Designing a minibinder against a glyoxalase-like protein

The target is a glyoxalase-like domain-containing protein from Actinomycetes.

Target sequence: MSGTTRFKDLVIDAVDAGAAATFWSRVLGLTAEERPNGFVLIGEQPTDTVWINAVPEPHTVKNRVHLDVHVGSIRELTALGARVSDDRHRWTIMTDPDGQEFCAFVRDHDELPQLRMYELVVDCADPAAQARWWGDRFGVTAETDAGGWWWLDGDAVPWPLVFNPVPEPKTIKNRVHWDVIGDVDALVAAGATVLRPEGDDLRWSVLADPEGNEFCVFTDG

Starting binder sequence: QPGEAFRDKEGRQIVKELLDLIEEYGAKTEEELEKVYEIAKDKYEKIGITKEQVVEVIRSKLQ

Backbone model:
């Protein structure tokens, strides 16, 4: 199966973009470079890229998209300003300095990869439909087992995308999203909605997936 | 919720390995499944998954 949409990079909105860039570059093993509206975090592959965009809105609602990260110890994260929210699982639920949720998975030193991105988790009303929709776009078969979780794990994504069932609806713009290279008309025909078209002052289109999750679409340049 | 402990890549791999062992050994009865759980015990316990969690998720998979 071959998709027509390609994963480009990840985007994190933050109130203090400098603090977020410092935190996430160290946590993920990336190099931060300043840009006009924030920072770009750079790794060895183009798909390692994470954008940090400065936004005025504080974090007020649990993120529907969060990062899972490899880490050598929880203490490393708290030393950087993260806080433990819940440690009753075999992973640790934490907040970053901007108050945004993420999950930490502790690894032995010799198992700690250079890029510490493990998985990206998307809260969904219908994980099966969301995983199939994105899977069709990327050309990755959606998988599941008995837990109601669906996921995409294949060469066309840089790390697994995990679709997690939640009862609560989306109420605000996501603070974490991804960018893709693709065709806006094809995405709309597949069920996406245009939120803001490309124009003279915006070199990408902002679309929503079938559950209203925002993503940015770039034409290949 | 059954399977929550298995949502990440390591957890998903454990489920896959358990199902592969079940197929390899032709395990069908609860007694036969218990032997599979014992064979895999070191693997799932290493990442913090309990036998109770394994039993629950496998029963849900096999129905």
């Amino acid at each position: 199966m071959s998709g027509t949409t390609r994963f480009k990079d990840l985007v994190i909105d933050a109130v203090d973009a400098g603090a977020a860039a410092t935190f996430w570059s160290r946590v993920l093993g990336l190099t931060a470079e300043e840009r006009p509206n924030g920072f770009v975090l750079i790794g060895e592959q183009p798909t390692d890229t994470v954008w940090i965009n400065a936004v005025p809105e504080p974090h007020t609602v649990k993120n529907r998209v969060h990062l899972d990260v490899h880490v050598g110890s929880i203490r490393e994260l708290t030393a950087l300003g993260a806080r433990v929210s819940d440690d009753r699982h075999r992973w640790t639920i934490m907040t970053d300095p901007d108050g945004q949720e993420f999950c930490a998975f502790v690894r032995d030193h010799d198992e700690l990869p250079q890029l510490r991105m493990y998985e990206l988790v998307v809260d969904c009303a219908d994980p099966a439909a969301q995983a199939r929709w994105w899977g069709d776009r990327f050309g990755v078969t959606a998988e599941t087992d008995a837990g109601g979780w669906w996921w995409l794990d294949g060469d066309a994504v840089p790390w697994p995308l995990v679709f997690n069932p939640v009862p609560e609806p989306k109420t605000i713009k996501n603070r974490v999203h991804w960018d893709v290279i693709g065709d806006v008309d094809a995405l709309v025909a597949a069920g996406a909605t245009v939120l803001r078209p490309e124009g003279d002052d915006l070199r990408w289109s902002v679309l929503a997936d079938p559950e209203g999750n925002e993503f940015c679409v770039f034409t290949d340049g | 919720q059954p399977g929550e402990a298995f949502r990440d890549k390591e957890g998903r791999q454990i489920v896959k390995e358990l199902l592969d062992l079940i197929e390899e050994y032709g395990a069908k009865t609860e007694e036969e499944l218990e032997k599979v759980y014992e064979i895999a015990k070191d693997k799932y316990e290493k990442i913090g998954i309990t036998k109770e969690q394994v039993v629950e998720v496998i029963r849900s998979k096999l129905q």

All structures and binding effects here are computed rather than measured, and may be mistaken.

The first mutant puts Q1N, G3F and R7K into the binder's N-terminal loop. Originally, Q1 and G3 only graze the target around G147 and W149, while R7 forms a salt bridge with target D68 and lies against W91 and W149. Predicted binding is stronger. N1 hydrogen-bonds to the target's G147 backbone, F3 covers target D145, A146, G147 and W149, and K7 trades D68 and W91 for a hydrogen bond to target N164. The aromatic ring plausibly buries surface that glycine leaves open, though no substitution is tested alone. This mutant becomes the template, the best design so far, on which further changes are made.

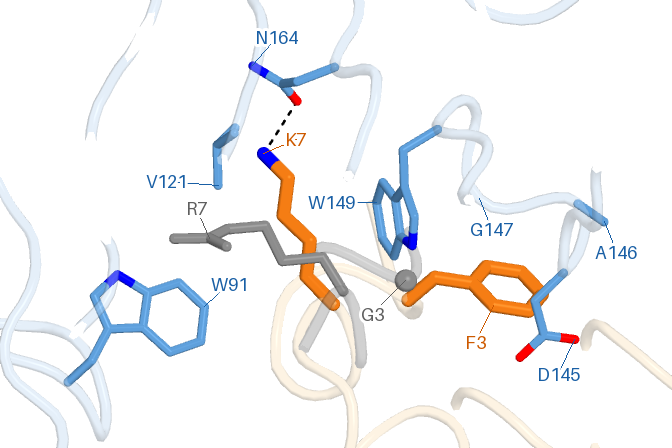
R7K and G3F near target W149 and N164, with old side chains gray, new ones orange and target residues blue. These views use one predicted model apiece and draw its polar contacts as dashes; the description keeps to bonds found in a majority of the models.

Next, N1L replaces the asparagine bonded to target G147, and I49A shortens a loop residue resting on target R90. The pair is predicted to be strongly deleterious. Neither new residue keeps a steady contact, so the lost hydrogen bond, the lost packing or both could be responsible.

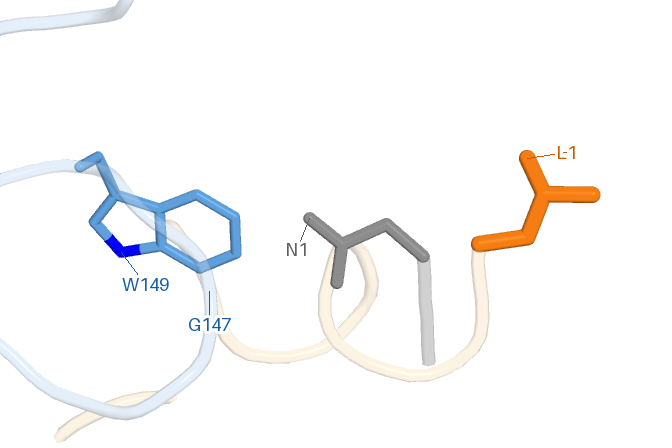
N1L beside target G147 and W149.

K7P removes the lysine touching target W149 and N164, while V15F enlarges a first-helix residue with no lasting target contact. These substitutions are expected to hurt. P7 lies against target W91 and W149 and F15 reaches target D145, but binder F3 leaves W149. Proline cannot donate a hydrogen bond to N164 and may also constrain the loop.

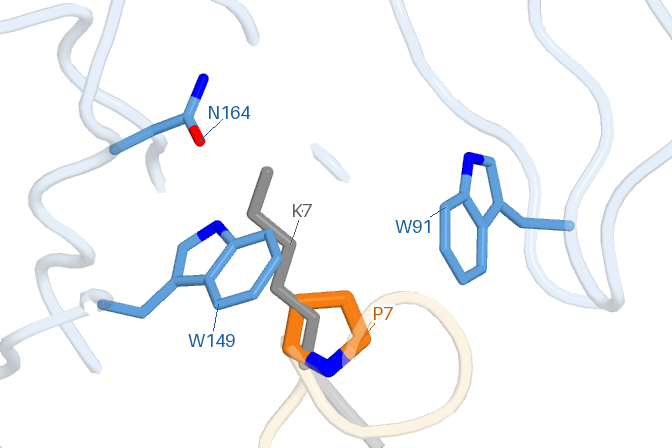
K7P among target W91, W149 and N164.

E4Q alters a loop residue that brushes target W91 and W149. With it, R12M replaces a first-helix arginine that pairs with target E119 and leans on W151. Predicted binding is much weaker. Q4 sits much as the glutamate did, and M12 keeps W151 but cannot form the salt bridge, making that lost charge pair the likeliest cause.

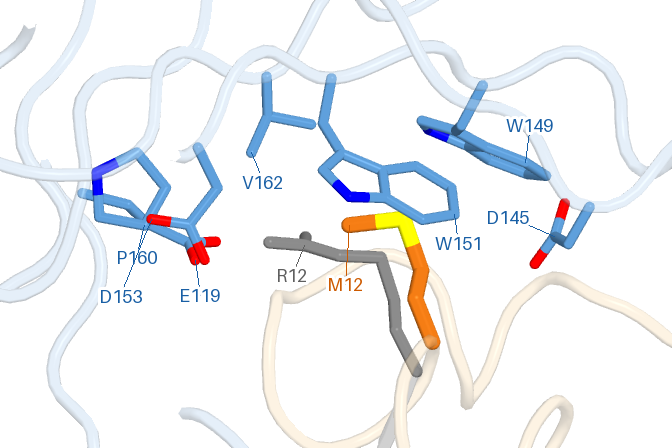
R12M near target E119 and W151.

F6Y and K7Y place tyrosines in the loop, where F6 skims target W149 and K7 engages W149 and N164. The mutant is predicted to be deleterious. Y6 hardly reaches target D145, and Y7 settles against target W91 and W149. As with proline, contact with the tryptophans seems a poor exchange for the N164 hydrogen bond.

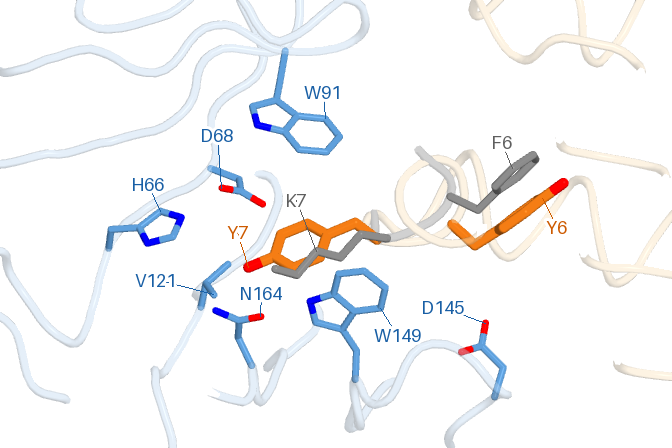
F6Y and K7Y near target W91, D145, W149 and N164.

D8E lengthens a loop aspartate that forms a salt bridge with target R90, fits against F105 and hydrogen-bonds to Y118. K61E reverses a third-helix charge in marginal contact with target D145. Together they are expected to hurt badly, and the binder can no longer be placed reliably. Perhaps the site around position 8 has no room for another methylene, or E61 repels D145.

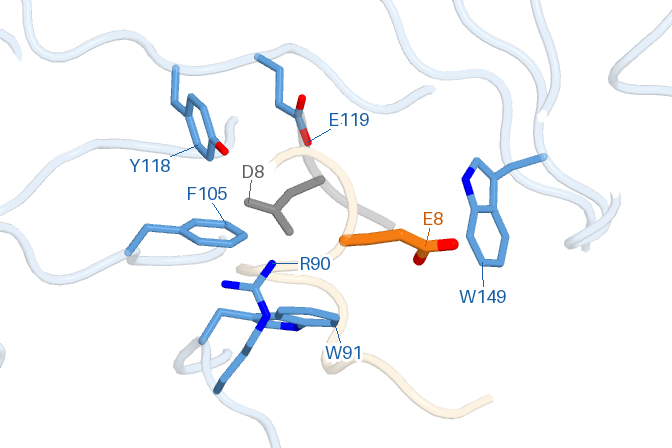
D8E overlaid on the template's pose, near target R90, F105 and Y118.

Another mutant combines E4T, G11Y and I49D. In the template, E4 grazes target W91 and W149, first-helix G11 just reaches target R90, and I49 rests on that arginine. Predicted binding is far weaker, with no dependable model of the complex. Crowding by the tyrosine and loss of the isoleucine's packing are both possible reasons.

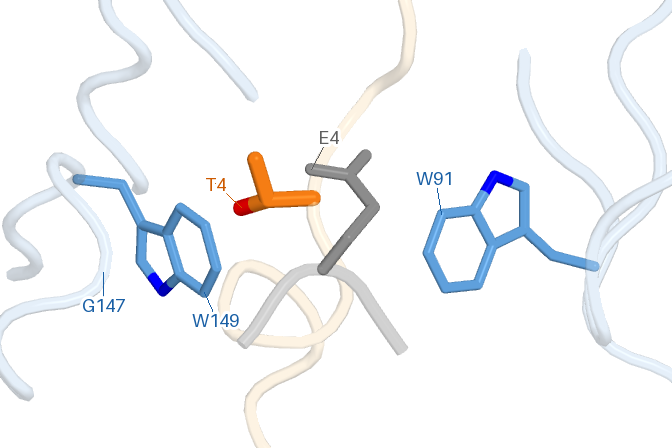
E4T overlaid on the template's pose, near target W91, G147 and W149.

E4I and K61A remove two charges at the fringe of the interface, near target W91 and D145 respectively. The combination is predicted to be beneficial. I4 now packs against W91, while A61 has no steady contact. A branched hydrocarbon probably suits the indole ring better than a carboxylate does, although K61A may contribute. Both substitutions enter the template.

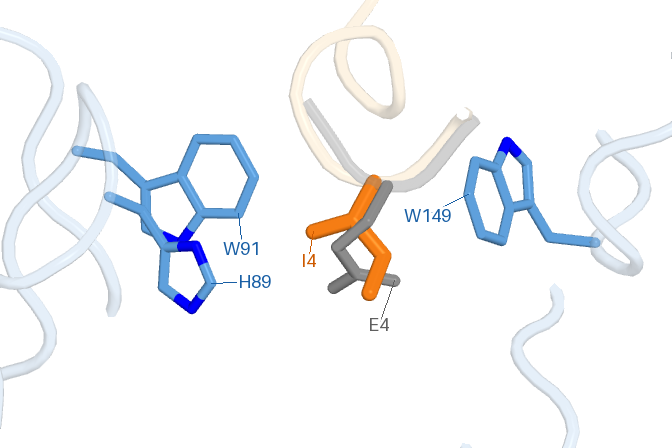
E4I beside target H89, W91 and W149.

A5L, E10I and I47V follow. Loop residue A5 and second-helix I47 make backbone hydrogen bonds to target R90, against which I47 also packs, and first-helix E10 pairs with target R107 and bonds to Y118. This mutant is predicted to be highly deleterious. L5 and I10 retain their backbone bonds, but the salt bridge disappears, V47 shifts from R90 to R107, and binder N1, F3 and I4 all lose contacts. The damage appears to be spread across the interface.

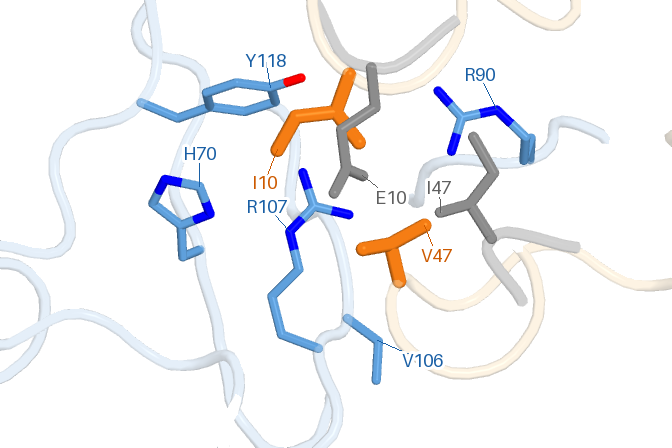
E10I and I47V near target R90, R107 and Y118.

K7M and I47Y change the lysine bonded to target N164 and the isoleucine lying on target R90. Weaker binding is predicted. M7 contacts target W91 and W149 but not N164, and Y47 keeps only the backbone bond to R90. Methionine approximates lysine's shape without its amino group, suggesting that the polar tip matters, though the lost R90 packing may count too.

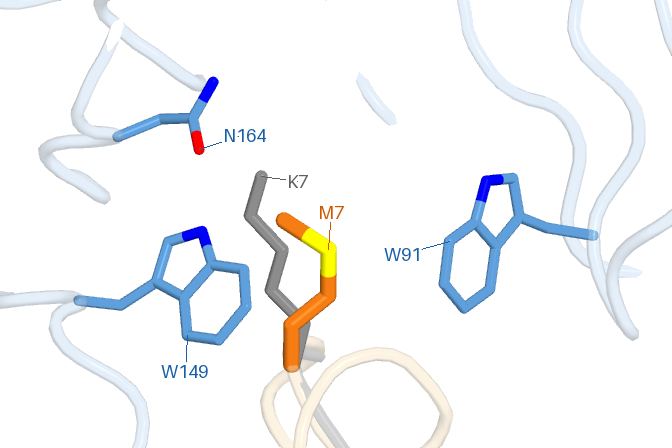
K7M among target W91, W149 and N164.

E10F and R12K alter the first-helix residues that form salt bridges with target R107 and E119. They are expected to hurt severely, and no trustworthy binding arrangement emerges. Phenylalanine cannot balance the charge of R107, and lysine may lack arginine's reach, but neither effect is isolated.

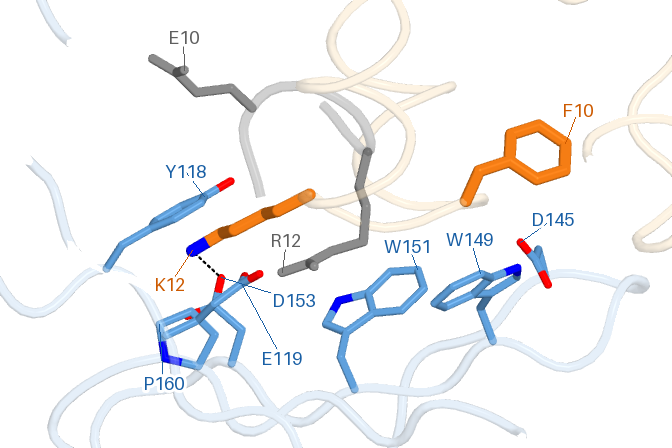
E10F and R12K near target Y118, E119 and W151.

V15L in the first helix and L33K in the second replace residues that make no steady contact with the target. The pair is expected to help. L15 only brushes target D145 and K33 stays clear of the interface, while binder N1 loses its hydrogen bond and F3 its contact with D145. These contacts do not explain the gain. The template takes on both substitutions.

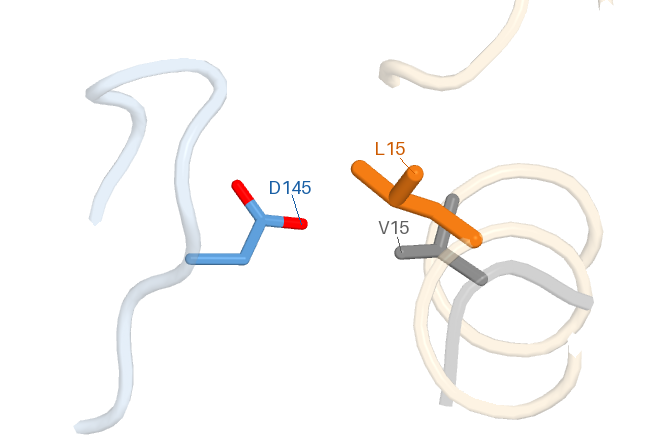
V15L beside target D145.

K9R changes a first-helix lysine that pairs with target D153 and bonds through its backbone to Y118 and E119. I49Q accompanies it, at the loop position resting on target R90. Predicted binding falls sharply. R9 preserves the lysine's interactions and adds target P160, whereas Q49 loses R90 and binder F3 slips from target W149. Position 49 is the likelier culprit, consistent with the mutants carrying alanine or aspartate there.

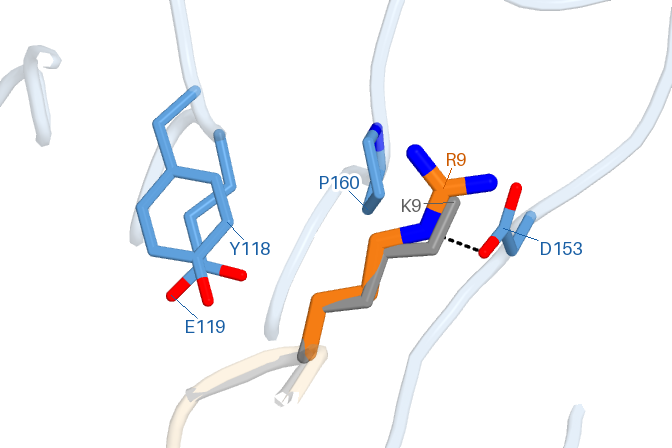
K9R near target Y118, E119, D153 and P160.

D8E, K9E and E10D alter consecutive residues paired with target R90, D153 and R107 respectively. The set is predicted to be very deleterious, leaving the binder's placement uncertain. E9 would bring a negative charge toward acidic D153, and the two resized acids may no longer meet their arginines properly.

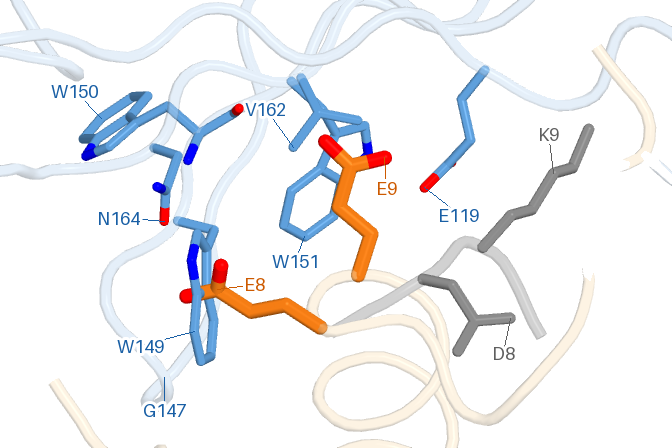
D8E and K9E overlaid on the template's pose, with target E119, W149 and W151.

K7R restores the original arginine in place of the lysine touching target W149 and N164, and Y44W enlarges a second-helix residue with no steady target contact. Binding is predicted to weaken. R7 regains the salt bridge with target D68 but gives up N164, binder F3 loses W149, and W44 remains unengaged. Lysine seems the better fit for this loop, although an effect of Y44W cannot be excluded.

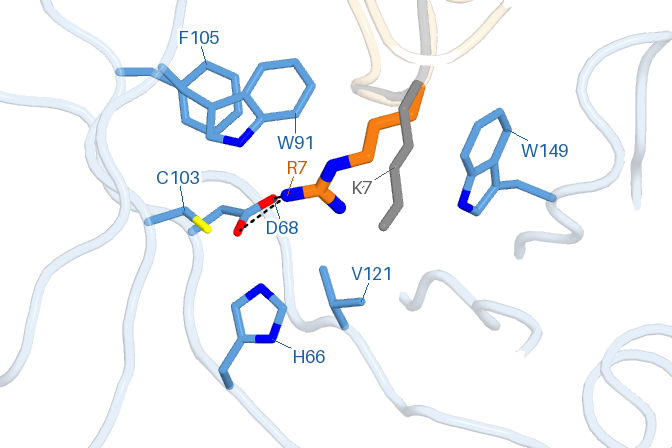
K7R near target D68, W91 and W149.

The best design carries Q1N, G3F, E4I, R7K, V15L, L33K and K61A. Its predicted binding is much stronger than that of the starting binder, and its interface is modelled with confidence.

Final binder sequence: NPFIAFKDKEGRQILKELLDLIEEYGAKTEEEKEKVYEIAKDKYEKIGITKEQVVEVIRSALQ

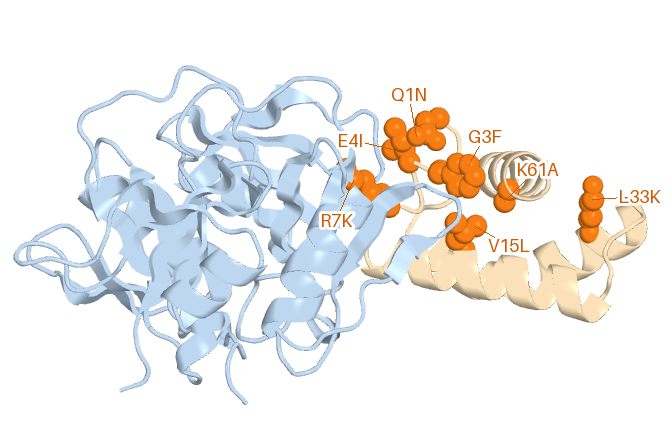
The final complex, with the target pale blue, the binder pale orange and side chains that differ from the start as orange spheres.

Against this target, the predictions favor nonpolar residues early in the binder's N-terminal loop: an aromatic ring at position 3 over target A146, G147 and W149, and a branched side chain at 4 against target W91 and W149. Lysine at 7 combines packing on W149 with a hydrogen bond to target N164. A charged stretch follows, in which binder D8, K9, E10 and R12 pair with target R90, D153, R107 and E119 respectively. The binder's A5 backbone and the bulky aliphatic I47 and I49 also hold R90, while binder K46 pairs with target E111.

Because the substitutions come in groups, the lessons for single positions are inferences. The predictions argue against neutralizing, reversing or resizing the residues of the charged stretch, giving up the N164 hydrogen bond for other contacts, and making binder position 49 small or polar.